Side-chain requirements for an antibody Fv against a Sistotremastrum DRBM domain-containing protein

The surface that this antibody Fv covers on its target, a DRBM domain-containing protein from Sistotremastrum, has three parts: strands bearing hydrophobic and acidic side chains, a loop rich in small and polar residues, and one side of a helix. The structures described here are modelled, and every effect on binding is a prediction drawn from them, not a measurement.

Target sequence: MADFKAVILGHTFVSSTQKPYVTQLTELAAQNRVTLEWAEVREGPEQTTIWYCYPIVNGQAWASYNQAGSSKKEAKEKSAAETVRMLRRSNGGK

Starting Fv: VH: EVQLVQSGAEVKKPGESLKISCKGSGYTFTAYLIGWVRQMPGKGLEWMGFILPAKERANYAPSFQGQVTISADKSISTAYLQWSSLKASDTAMYYCARLGLRVPPGAFDSWGQGTLVTVSS VL: DIQMTQSPSSLSASVGDRVTITCRASQSVGRKLAWYQQKPGKAPKLLIYAADTLESGVPSRFSGSGSGTDFTLTISSLQPEDFATYYCQQGFIVPYTFGQGTKVEIK

Structure prediction before any mutation:
Amino acid sequence: MADFKAVILGHTFVSSTQKPYVTQLTELAAQNRVTLEWAEVREGPEQTTIWYCYPIVNGQAWASYNQAGSSKKEAKEKSAAETVRMLRRSNGGK
Amino acid sequence: EVQLVQSGAEVKKPGESLKISCKGSGYTFTAYLIGWVRQMPGKGLEWMGFILPAKERANYAPSFQGQVTISADKSISTAYLQWSSLKASDTAMYYCARLGLRVPPGAFDSWGQGTLVTVSS
Amino acid sequence: DIQMTQSPSSLSASVGDRVTITCRASQSVGRKLAWYQQKPGKAPKLLIYAADTLESGVPSRFSGSGSGTDFTLTISSLQPEDFATYYCQQGFIVPYTFGQGTKVEIK
Repeated sequence: MADFKAVILGHTFVSSTQKPYVTQLTELAAQNRVTLEWAEVREGPEQTTIWYCYPIVNGQAWASYNQAGSSKKEAKEKSAAETVRMLRRSNGGK
Repeated sequence: EVQLVQSGAEVKKPGESLKISCKGSGYTFTAYLIGWVRQMPGKGLEWMGFILPAKERANYAPSFQGQVTISADKSISTAYLQWSSLKASDTAMYYCARLGLRVPPGAFDSWGQGTLVTVSS
Repeated sequence: DIQMTQSPSSLSASVGDRVTITCRASQSVGRKLAWYQQKPGKAPKLLIYAADTLESGVPSRFSGSGSGTDFTLTISSLQPEDFATYYCQQGFIVPYTFGQGTKVEIK
């Protein structure tokens, strides 16, 4: 199994409104034969629904990168960004 | 109302197998990680691992990898902790607990009542 | 693995006292720190998550503070029902780890 955390740490991500982190992680996973899926959980009444998302990498939940949003898309993008941010933080400190 | 109800206390001999259960209700069972926590007599809490029932794949703490099996049957909203061959050192209280989804994550917001497992010759 | 160290291991206090328990992580856990209360023969109960946020239904006399490596649980005015063992737990990185516990006893 490829060490996808190491792959993410070695990759140069771009900050662009045209290339979301979800897209970049999806491409990177495919390039490295990593199965990337997402947990997507809806909670709350229909008018105040909250979506939670976090990555599932080769069938294992990366729950530490859970994020919330008013839509699946927003929650997923926040979780993708959090994944990149936290891995860099834990590897490089500051 | 979120509830996790565990199977009853067990008294076993070394070498026997055992499978204990944790039934969740009052929430979307398949959407939350269920963890298992060991508390040895007179000791603190140890995280053993968790499973996302929707994917039926578990993460284990290194010291428990290969020592136990964590599984789930999503059709009956139940998670399991299983030993193929019990040791006397497995004598402990075992809790299941649900990992909350509030951000930032990492806290267990609902706990089962515990299952006491006693393994003695 | 991130080691969580609580201080003190035990304490005696009177009803009405202000009680402070500390928790130190061996490396930064950001704000991914939870506090639990456990009474004898009972399951742990979540008191505080995200370092300082009270779980629903938890009395306001409980508070948490800190970030990074140093965290504090405070009970502003100890009540008879607060005699228990308290645990901190980091949720930053697996394996999730707990402090060794702090037993609070009545004086």

Numbering runs sequentially along each chain and follows no antibody scheme; binder residues are marked VH or VL. At the start, VH lies across target strand residues E37, V41, E43, Y52, I56 and Q67, while VL reaches E82 and M86 on the target helix. Both chains meet the target loop between Q60 and N66. Each mutant is made from, and compared with, the best design so far, called the baseline.

(1) VL I93E replaces a CDR-L3 isoleucine that only grazes target S64. The mutation is predicted to make the Fv bind better, and it is carried forward. The glutamate also just brushes S64, so the contacts in this model do not explain the gain. A charged side chain may simply suit a position with so little packing against the target.

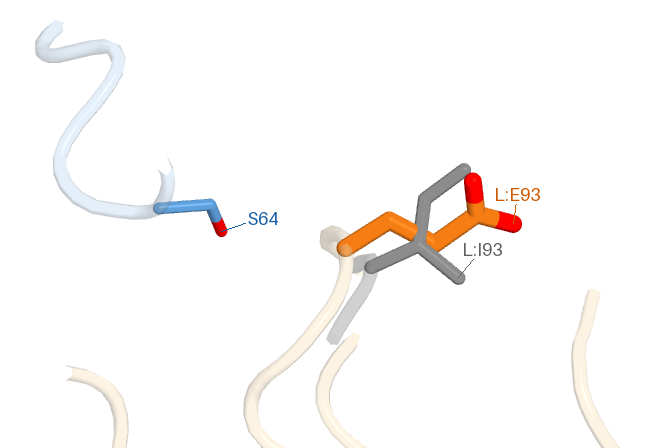
VL I93E beside target S64, with the old side chain in gray, the new one in orange and target residues in blue. The close-ups each come from a single predicted structure, whose polar contacts are dashed; the text counts only contacts that most of the models share.

(2) VH L33R puts arginine in CDR-H1, where leucine rests against target Y54 and A61. It is expected to weaken binding greatly, and the leucine stays. The arginine cannot be placed reliably in the model, so its contacts are unknown. A long, charged side chain is probably hard to accommodate on this nonpolar patch.

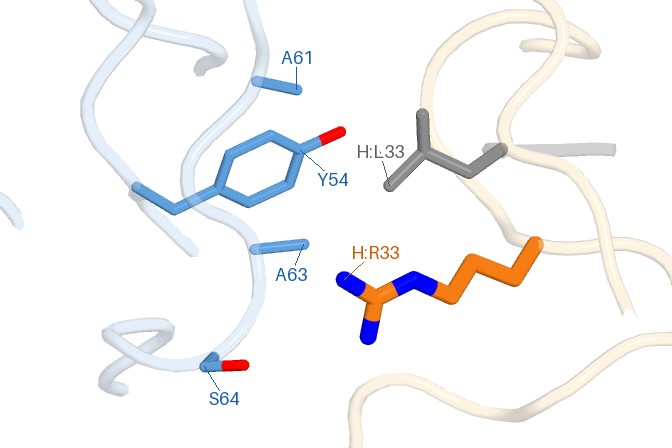
VH L33R with target Y54, A61, A63 and S64.

(3) VH L33F exchanges the same leucine, on target Y54 and A61, for an aromatic residue. Our calculations indicate that it strongly disfavors complex formation, and the baseline is unchanged. Again no dependable pose emerges. Since phenylalanine is nonpolar and still fares badly, the likelier problem shared with arginine is size or shape.

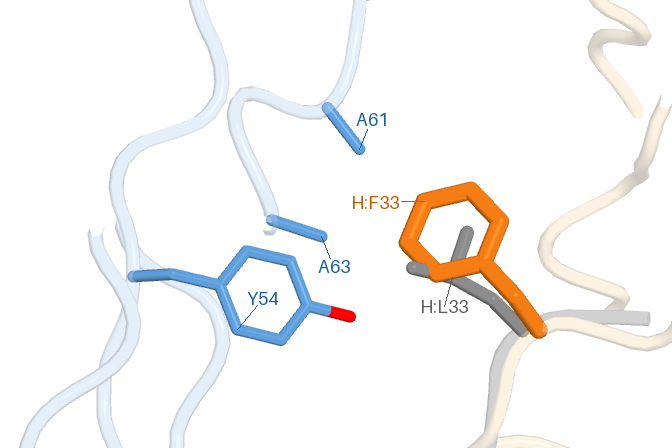
VH L33F with target Y54, A61 and A63.

(4) VL F92A removes a CDR-L3 ring that lies against target M86, at a position whose backbone hydrogen-bonds to target S64. Computationally, this mutant binds more favorably than the baseline, and the alanine is kept alongside VL E93. The backbone bond survives while the packing on M86 disappears. The ring may have cost more in crowding than it returned in hydrophobic contact.

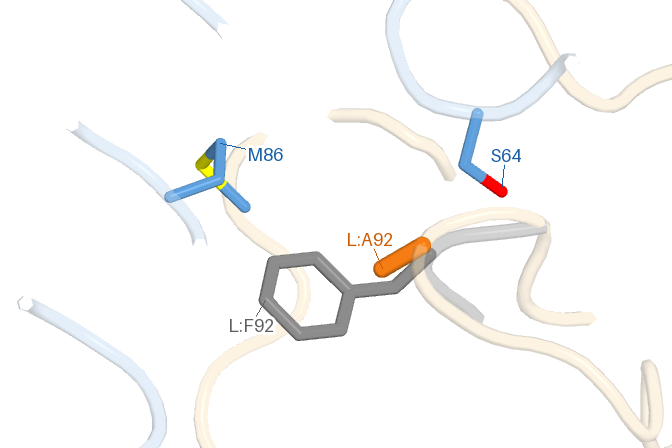
VL F92A near target S64 and M86.

(5) VH P104Y alters a CDR-H3 proline that has no persistent contact with the target. The variant's predicted binding falls far below that of the baseline, and it is set aside. The tyrosine meets target Q67, but VH V103 loses its packing on target Y52 and N66, and VH F50 shifts from target A61's neighbor A63 to A61 itself. Proline restricts backbone rotation, so it probably serves by holding CDR-H3 in a shape that seats the adjacent residues.

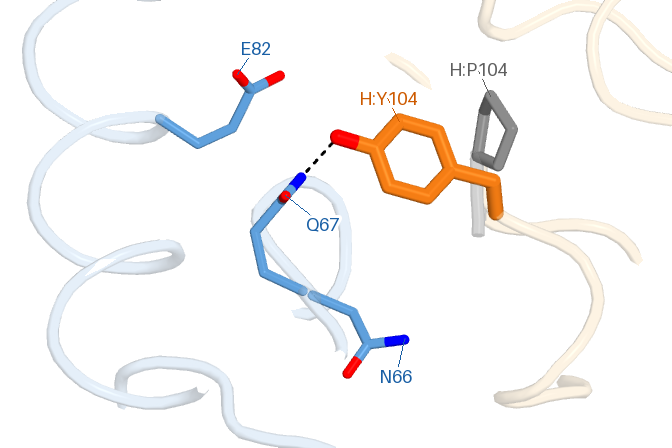
VH P104Y with target N66, Q67 and E82.

(6) VH Y32K replaces a CDR-H1 tyrosine that hydrogen-bonds to target E43. In the prediction, the Fv binds about as well as before, and the tyrosine is retained. The lysine forms a salt bridge with the same glutamate. One polar interaction seems to substitute for another, perhaps because the added attraction is offset by the cost of drawing charged groups out of water.

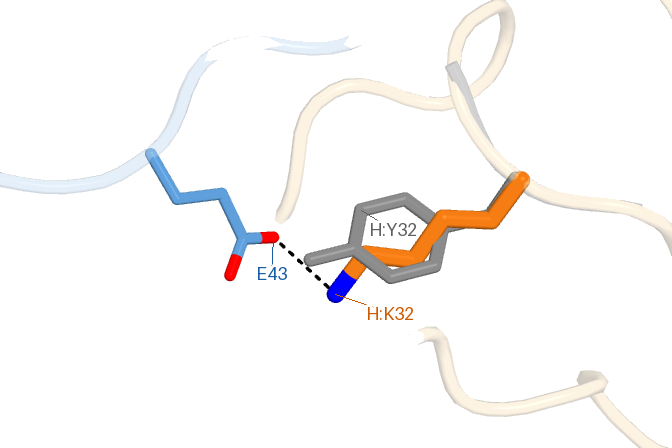
VH Y32K beside target E43.

(7) VH L99I swaps a CDR-H3 leucine, in marginal contact with target A63, for its isomer. The change is expected to weaken binding severely and is not adopted. The isoleucine makes no lasting target contact, VH F50 loses its packing on A63, and VH N59 loses its hydrogen bond to the backbone of target A61. Branching closer to the main chain may disturb the internal packing that presents CDR-H2 to the target loop.

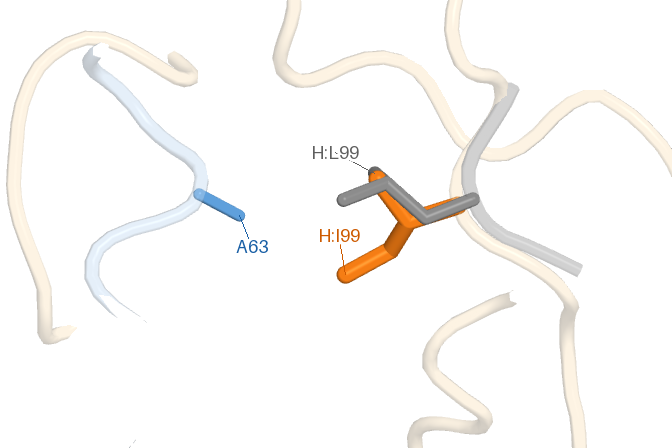
VH L99I beside target A63.

(8) VH L101F enlarges a CDR-H3 leucine that sits on target V41 and Y52 and hydrogen-bonds through its backbone to target N66. Our calculations indicate that it strongly disfavors the complex, so leucine remains. The ring touches V41, Y52, Y54 and N66 of the target, but the backbone bond is gone, as is the packing of VH V103 on N66. The extra bulk probably displaces CDR-H3, giving broader contact with a poorer fit.

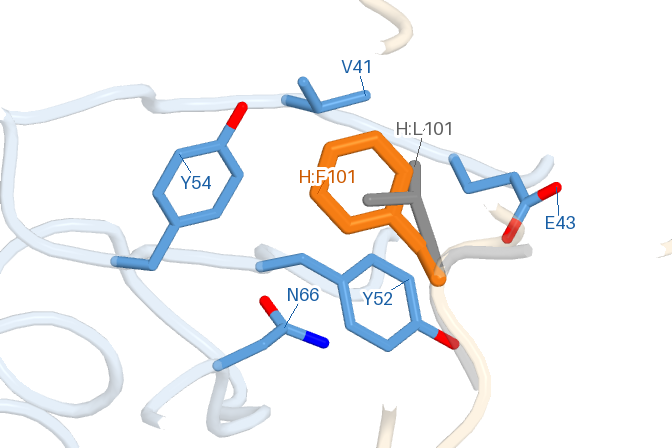
VH L101F among target V41, E43, Y52, Y54 and N66.

(9) VL K32F replaces a CDR-L1 lysine that forms a salt bridge with target E82 and a hydrogen bond to the backbone of target S64. Computationally, the mutant binds less favorably than the baseline and is dropped. Phenylalanine lies against target M86 but makes neither polar interaction. VH F50 gains contact with target A61, while VL Y96 loses its bond to S64 and VH V103 its packing on target N66. The lysine's ability to link helix and loop appears to be worth more than the new nonpolar contacts.

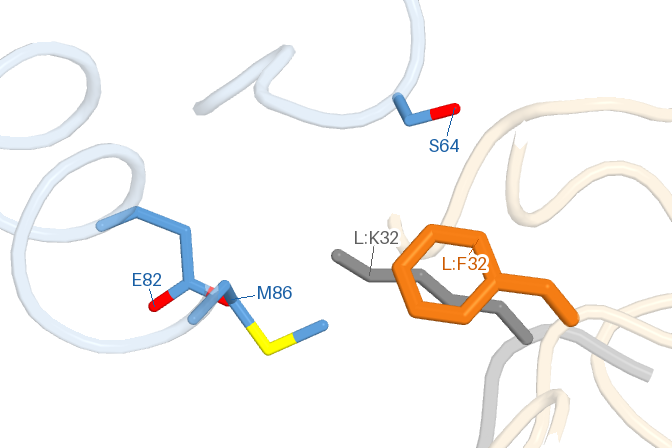
VL K32F with target S64, E82 and M86.

(10) VL G30D adds an acidic side chain in CDR-L1, where glycine has no consistent target contact. The variant outperforms the baseline in predicted binding, and the mutation joins VL F92A/I93E. The aspartate forms a salt bridge with target R85 and rests on target M86, which VL K32 now also touches. Like charges approach as well, VL D30 near target E82 and VL K32 near R85. Each of these charges also has an opposite partner, however, and the new pairing and packing plausibly outweigh the repulsion.

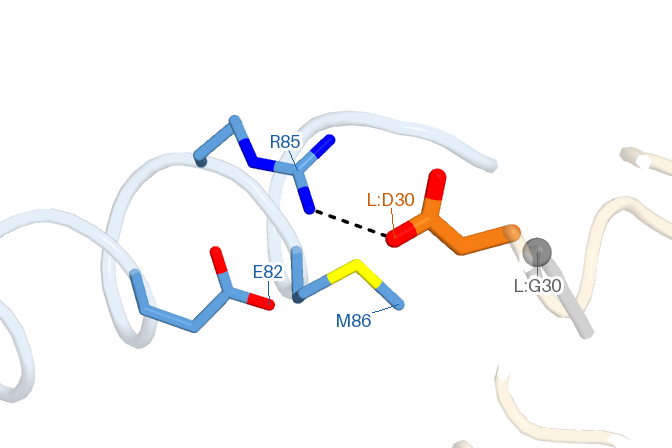
VL G30D with target E82, R85 and M86.

(11) VL A92Q lengthens the alanine, which in the current baseline lightly touches target S64, Y65, M86 and R89. The mutation is predicted to make the Fv bind worse, and alanine is kept. The glutamine's backbone hydrogen-bonds to S64, but VL S28 loses its backbone bond to R89. With both phenylalanine and glutamine ranking below alanine, this position between the target's loop and helix seems to prefer a small residue.

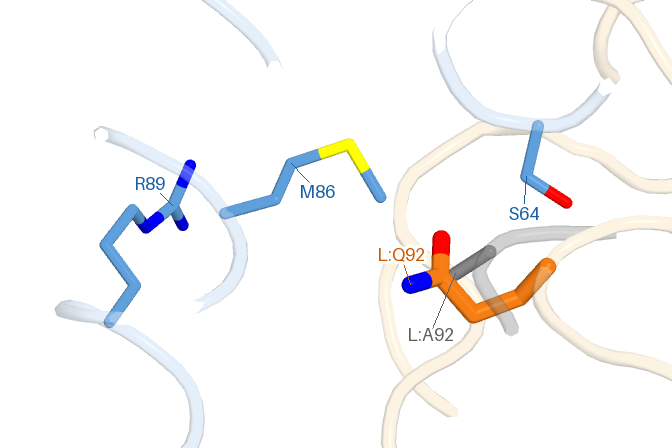
VL A92Q with target S64, M86 and R89.

(12) VH K55F replaces a CDR-H2 lysine that pairs with target E37 and lies along target I56. It is expected to leave binding essentially as it is, and the baseline stands. Phenylalanine keeps the I56 contact and gives up the salt bridge, while VH L33 gains packing on target Y54. Nonpolar contact may compensate for the lost charge pair, or that pair may contribute little.

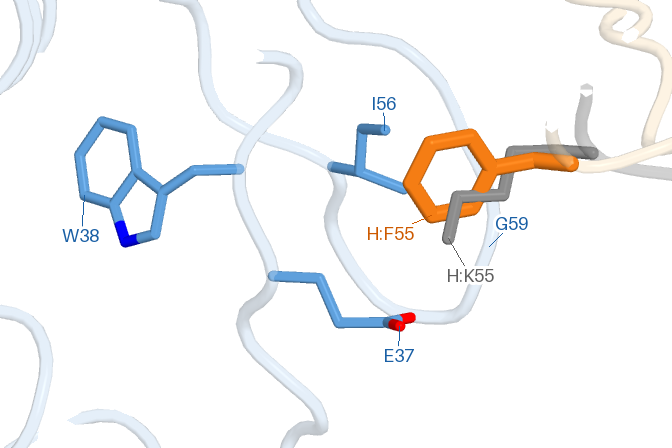
VH K55F with target E37, W38, I56 and G59.

(13) VL Y96W enlarges a CDR-L3 tyrosine that hydrogen-bonds to target S64. Our calculations indicate that it disfavors complex formation, and it is not kept. Tryptophan still bonds to S64 and adds packing on target A63. Farther away, target R89 loses its bond to the VL S28 backbone and gains a salt bridge with VL D30. These exchanges do not clearly explain the decline, though the larger ring may shift VL against the helix.

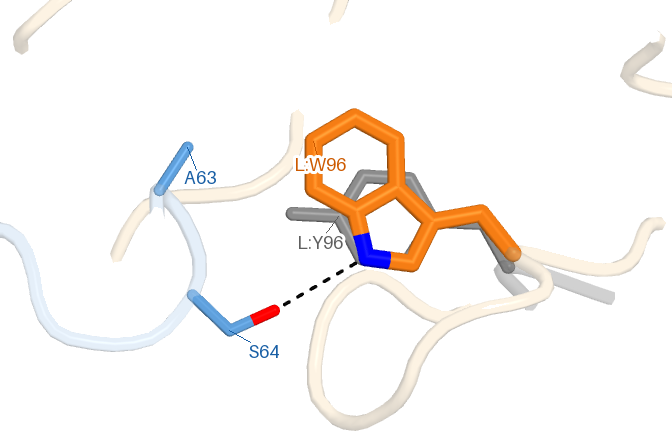
VL Y96W beside target A63 and S64.

(14) VH V103P introduces a proline where a CDR-H3 valine packs against target Y52, N66 and Q67. Computationally, this Fv binds less well than the baseline, which keeps its valine. Proline retains Y52 and Q67 but trades N66 for target A68. The lost N66 contact may be responsible, or a third consecutive proline may constrain the backbone too much.

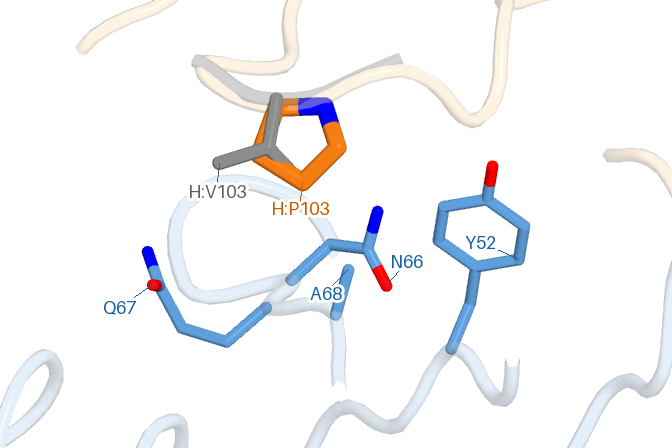
VH V103P with target Y52, N66, Q67 and A68.

(15) VH V103I extends the same valine, on target Y52, N66 and Q67, by one carbon. The variant's predicted binding parallels that of the baseline, and it is not carried forward. Isoleucine touches the same target residues. Unlike proline, it preserves the branched shape and ordinary backbone of valine, which seems sufficient, and the added carbon brings no evident benefit.

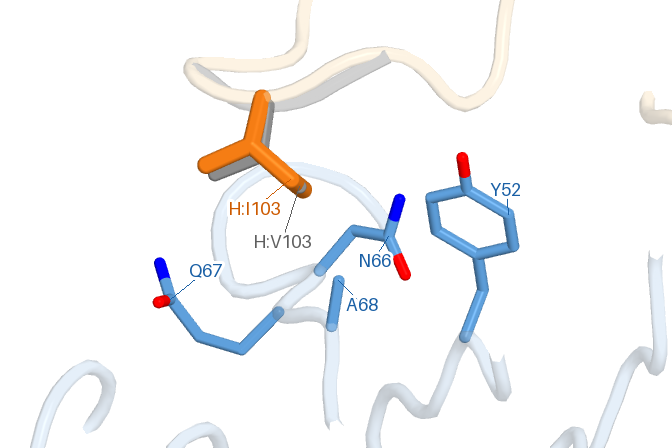
VH V103I with target Y52, N66, Q67 and A68.

(16) VL Y96F removes the hydroxyl from the tyrosine that hydrogen-bonds to target S64. The Fv is predicted to bind much as before, and tyrosine stays. Phenylalanine makes only glancing contact with S64. The hydrogen bond therefore seems to add little net stability, perhaps because water can satisfy the same groups.

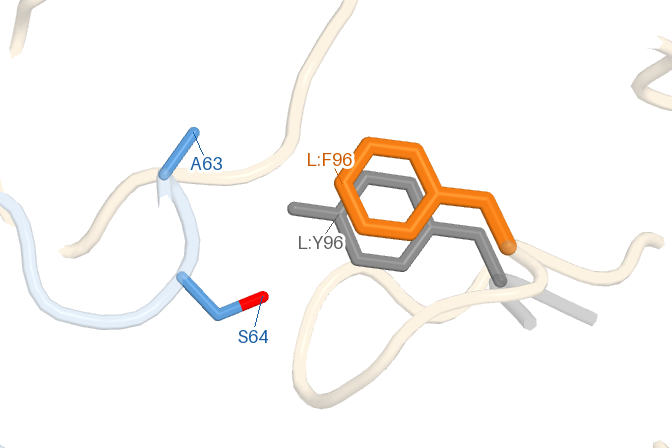
VL Y96F beside target A63 and S64.

(17) VL Y96M replaces that tyrosine, the partner of target S64, with a flexible, nonaromatic side chain. It is expected to leave binding about the same, and the baseline is retained. Methionine likewise only skims S64. Taken together, the mutants at this position suggest that neither the hydroxyl nor the ring is essential, whereas the bulk of tryptophan is unwelcome.

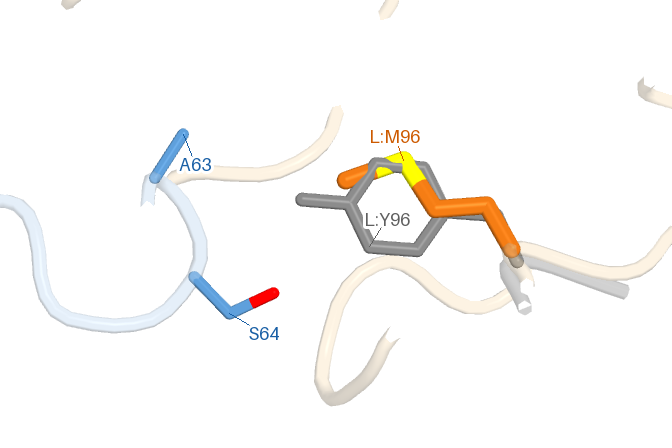
VL Y96M beside target A63 and S64.

The best design overall is VL G30D/F92A/I93E, with VH unchanged. Its predicted binding is far better than that of the starting Fv, and its interface is modelled with confidence. In this model VL E93 forms a salt bridge with target R89, a contact not seen when the glutamate is first introduced.

Final Fv: VH: EVQLVQSGAEVKKPGESLKISCKGSGYTFTAYLIGWVRQMPGKGLEWMGFILPAKERANYAPSFQGQVTISADKSISTAYLQWSSLKASDTAMYYCARLGLRVPPGAFDSWGQGTLVTVSS VL: DIQMTQSPSSLSASVGDRVTITCRASQSVDRKLAWYQQKPGKAPKLLIYAADTLESGVPSRFSGSGSGTDFTLTISSLQPEDFATYYCQQGAEVPYTFGQGTKVEIK

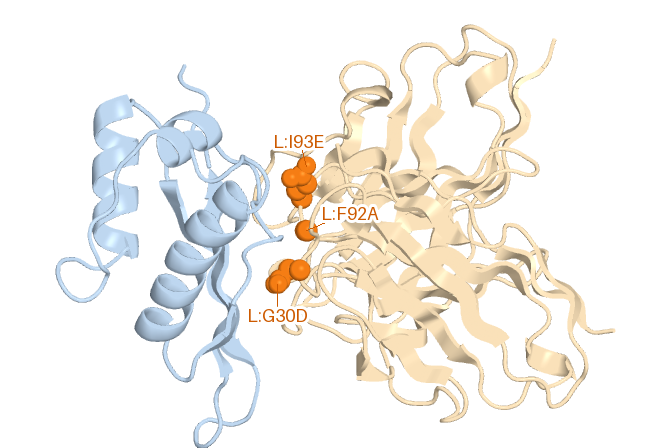
The whole final complex, with the target in pale blue, the binder in pale orange and the side chains of VL G30D/F92A/I93E as orange spheres.

On the target's strands and the adjoining loop, the predictions favor aliphatic side chains of moderate size: leucine at VH 33 against target Y54 and A61, leucine at VH 101 against target V41 and Y52, and valine or isoleucine at VH 103 against target Y52, N66 and Q67. They also favor keeping VH L99 and VH P104, which scarcely meet the target but probably position the residues that do.

Along the target helix, the predictions favor complementary charges: lysine at VL 32 for target E82, aspartate at VL 30 for target R85, and glutamate at VL 93 near target R89, with a small residue at VL 92. There is more latitude at VH 32 (tyrosine or lysine), VH 55 (lysine or phenylalanine) and VL 96 (tyrosine, phenylalanine or methionine). The changes to avoid, on these predictions, are added bulk at VH 33, VH 101, VL 92 or VL 96, proline at VH 103, and an aromatic ring in place of VL K32 or VH P104, even where the new side chain picks up a contact of its own.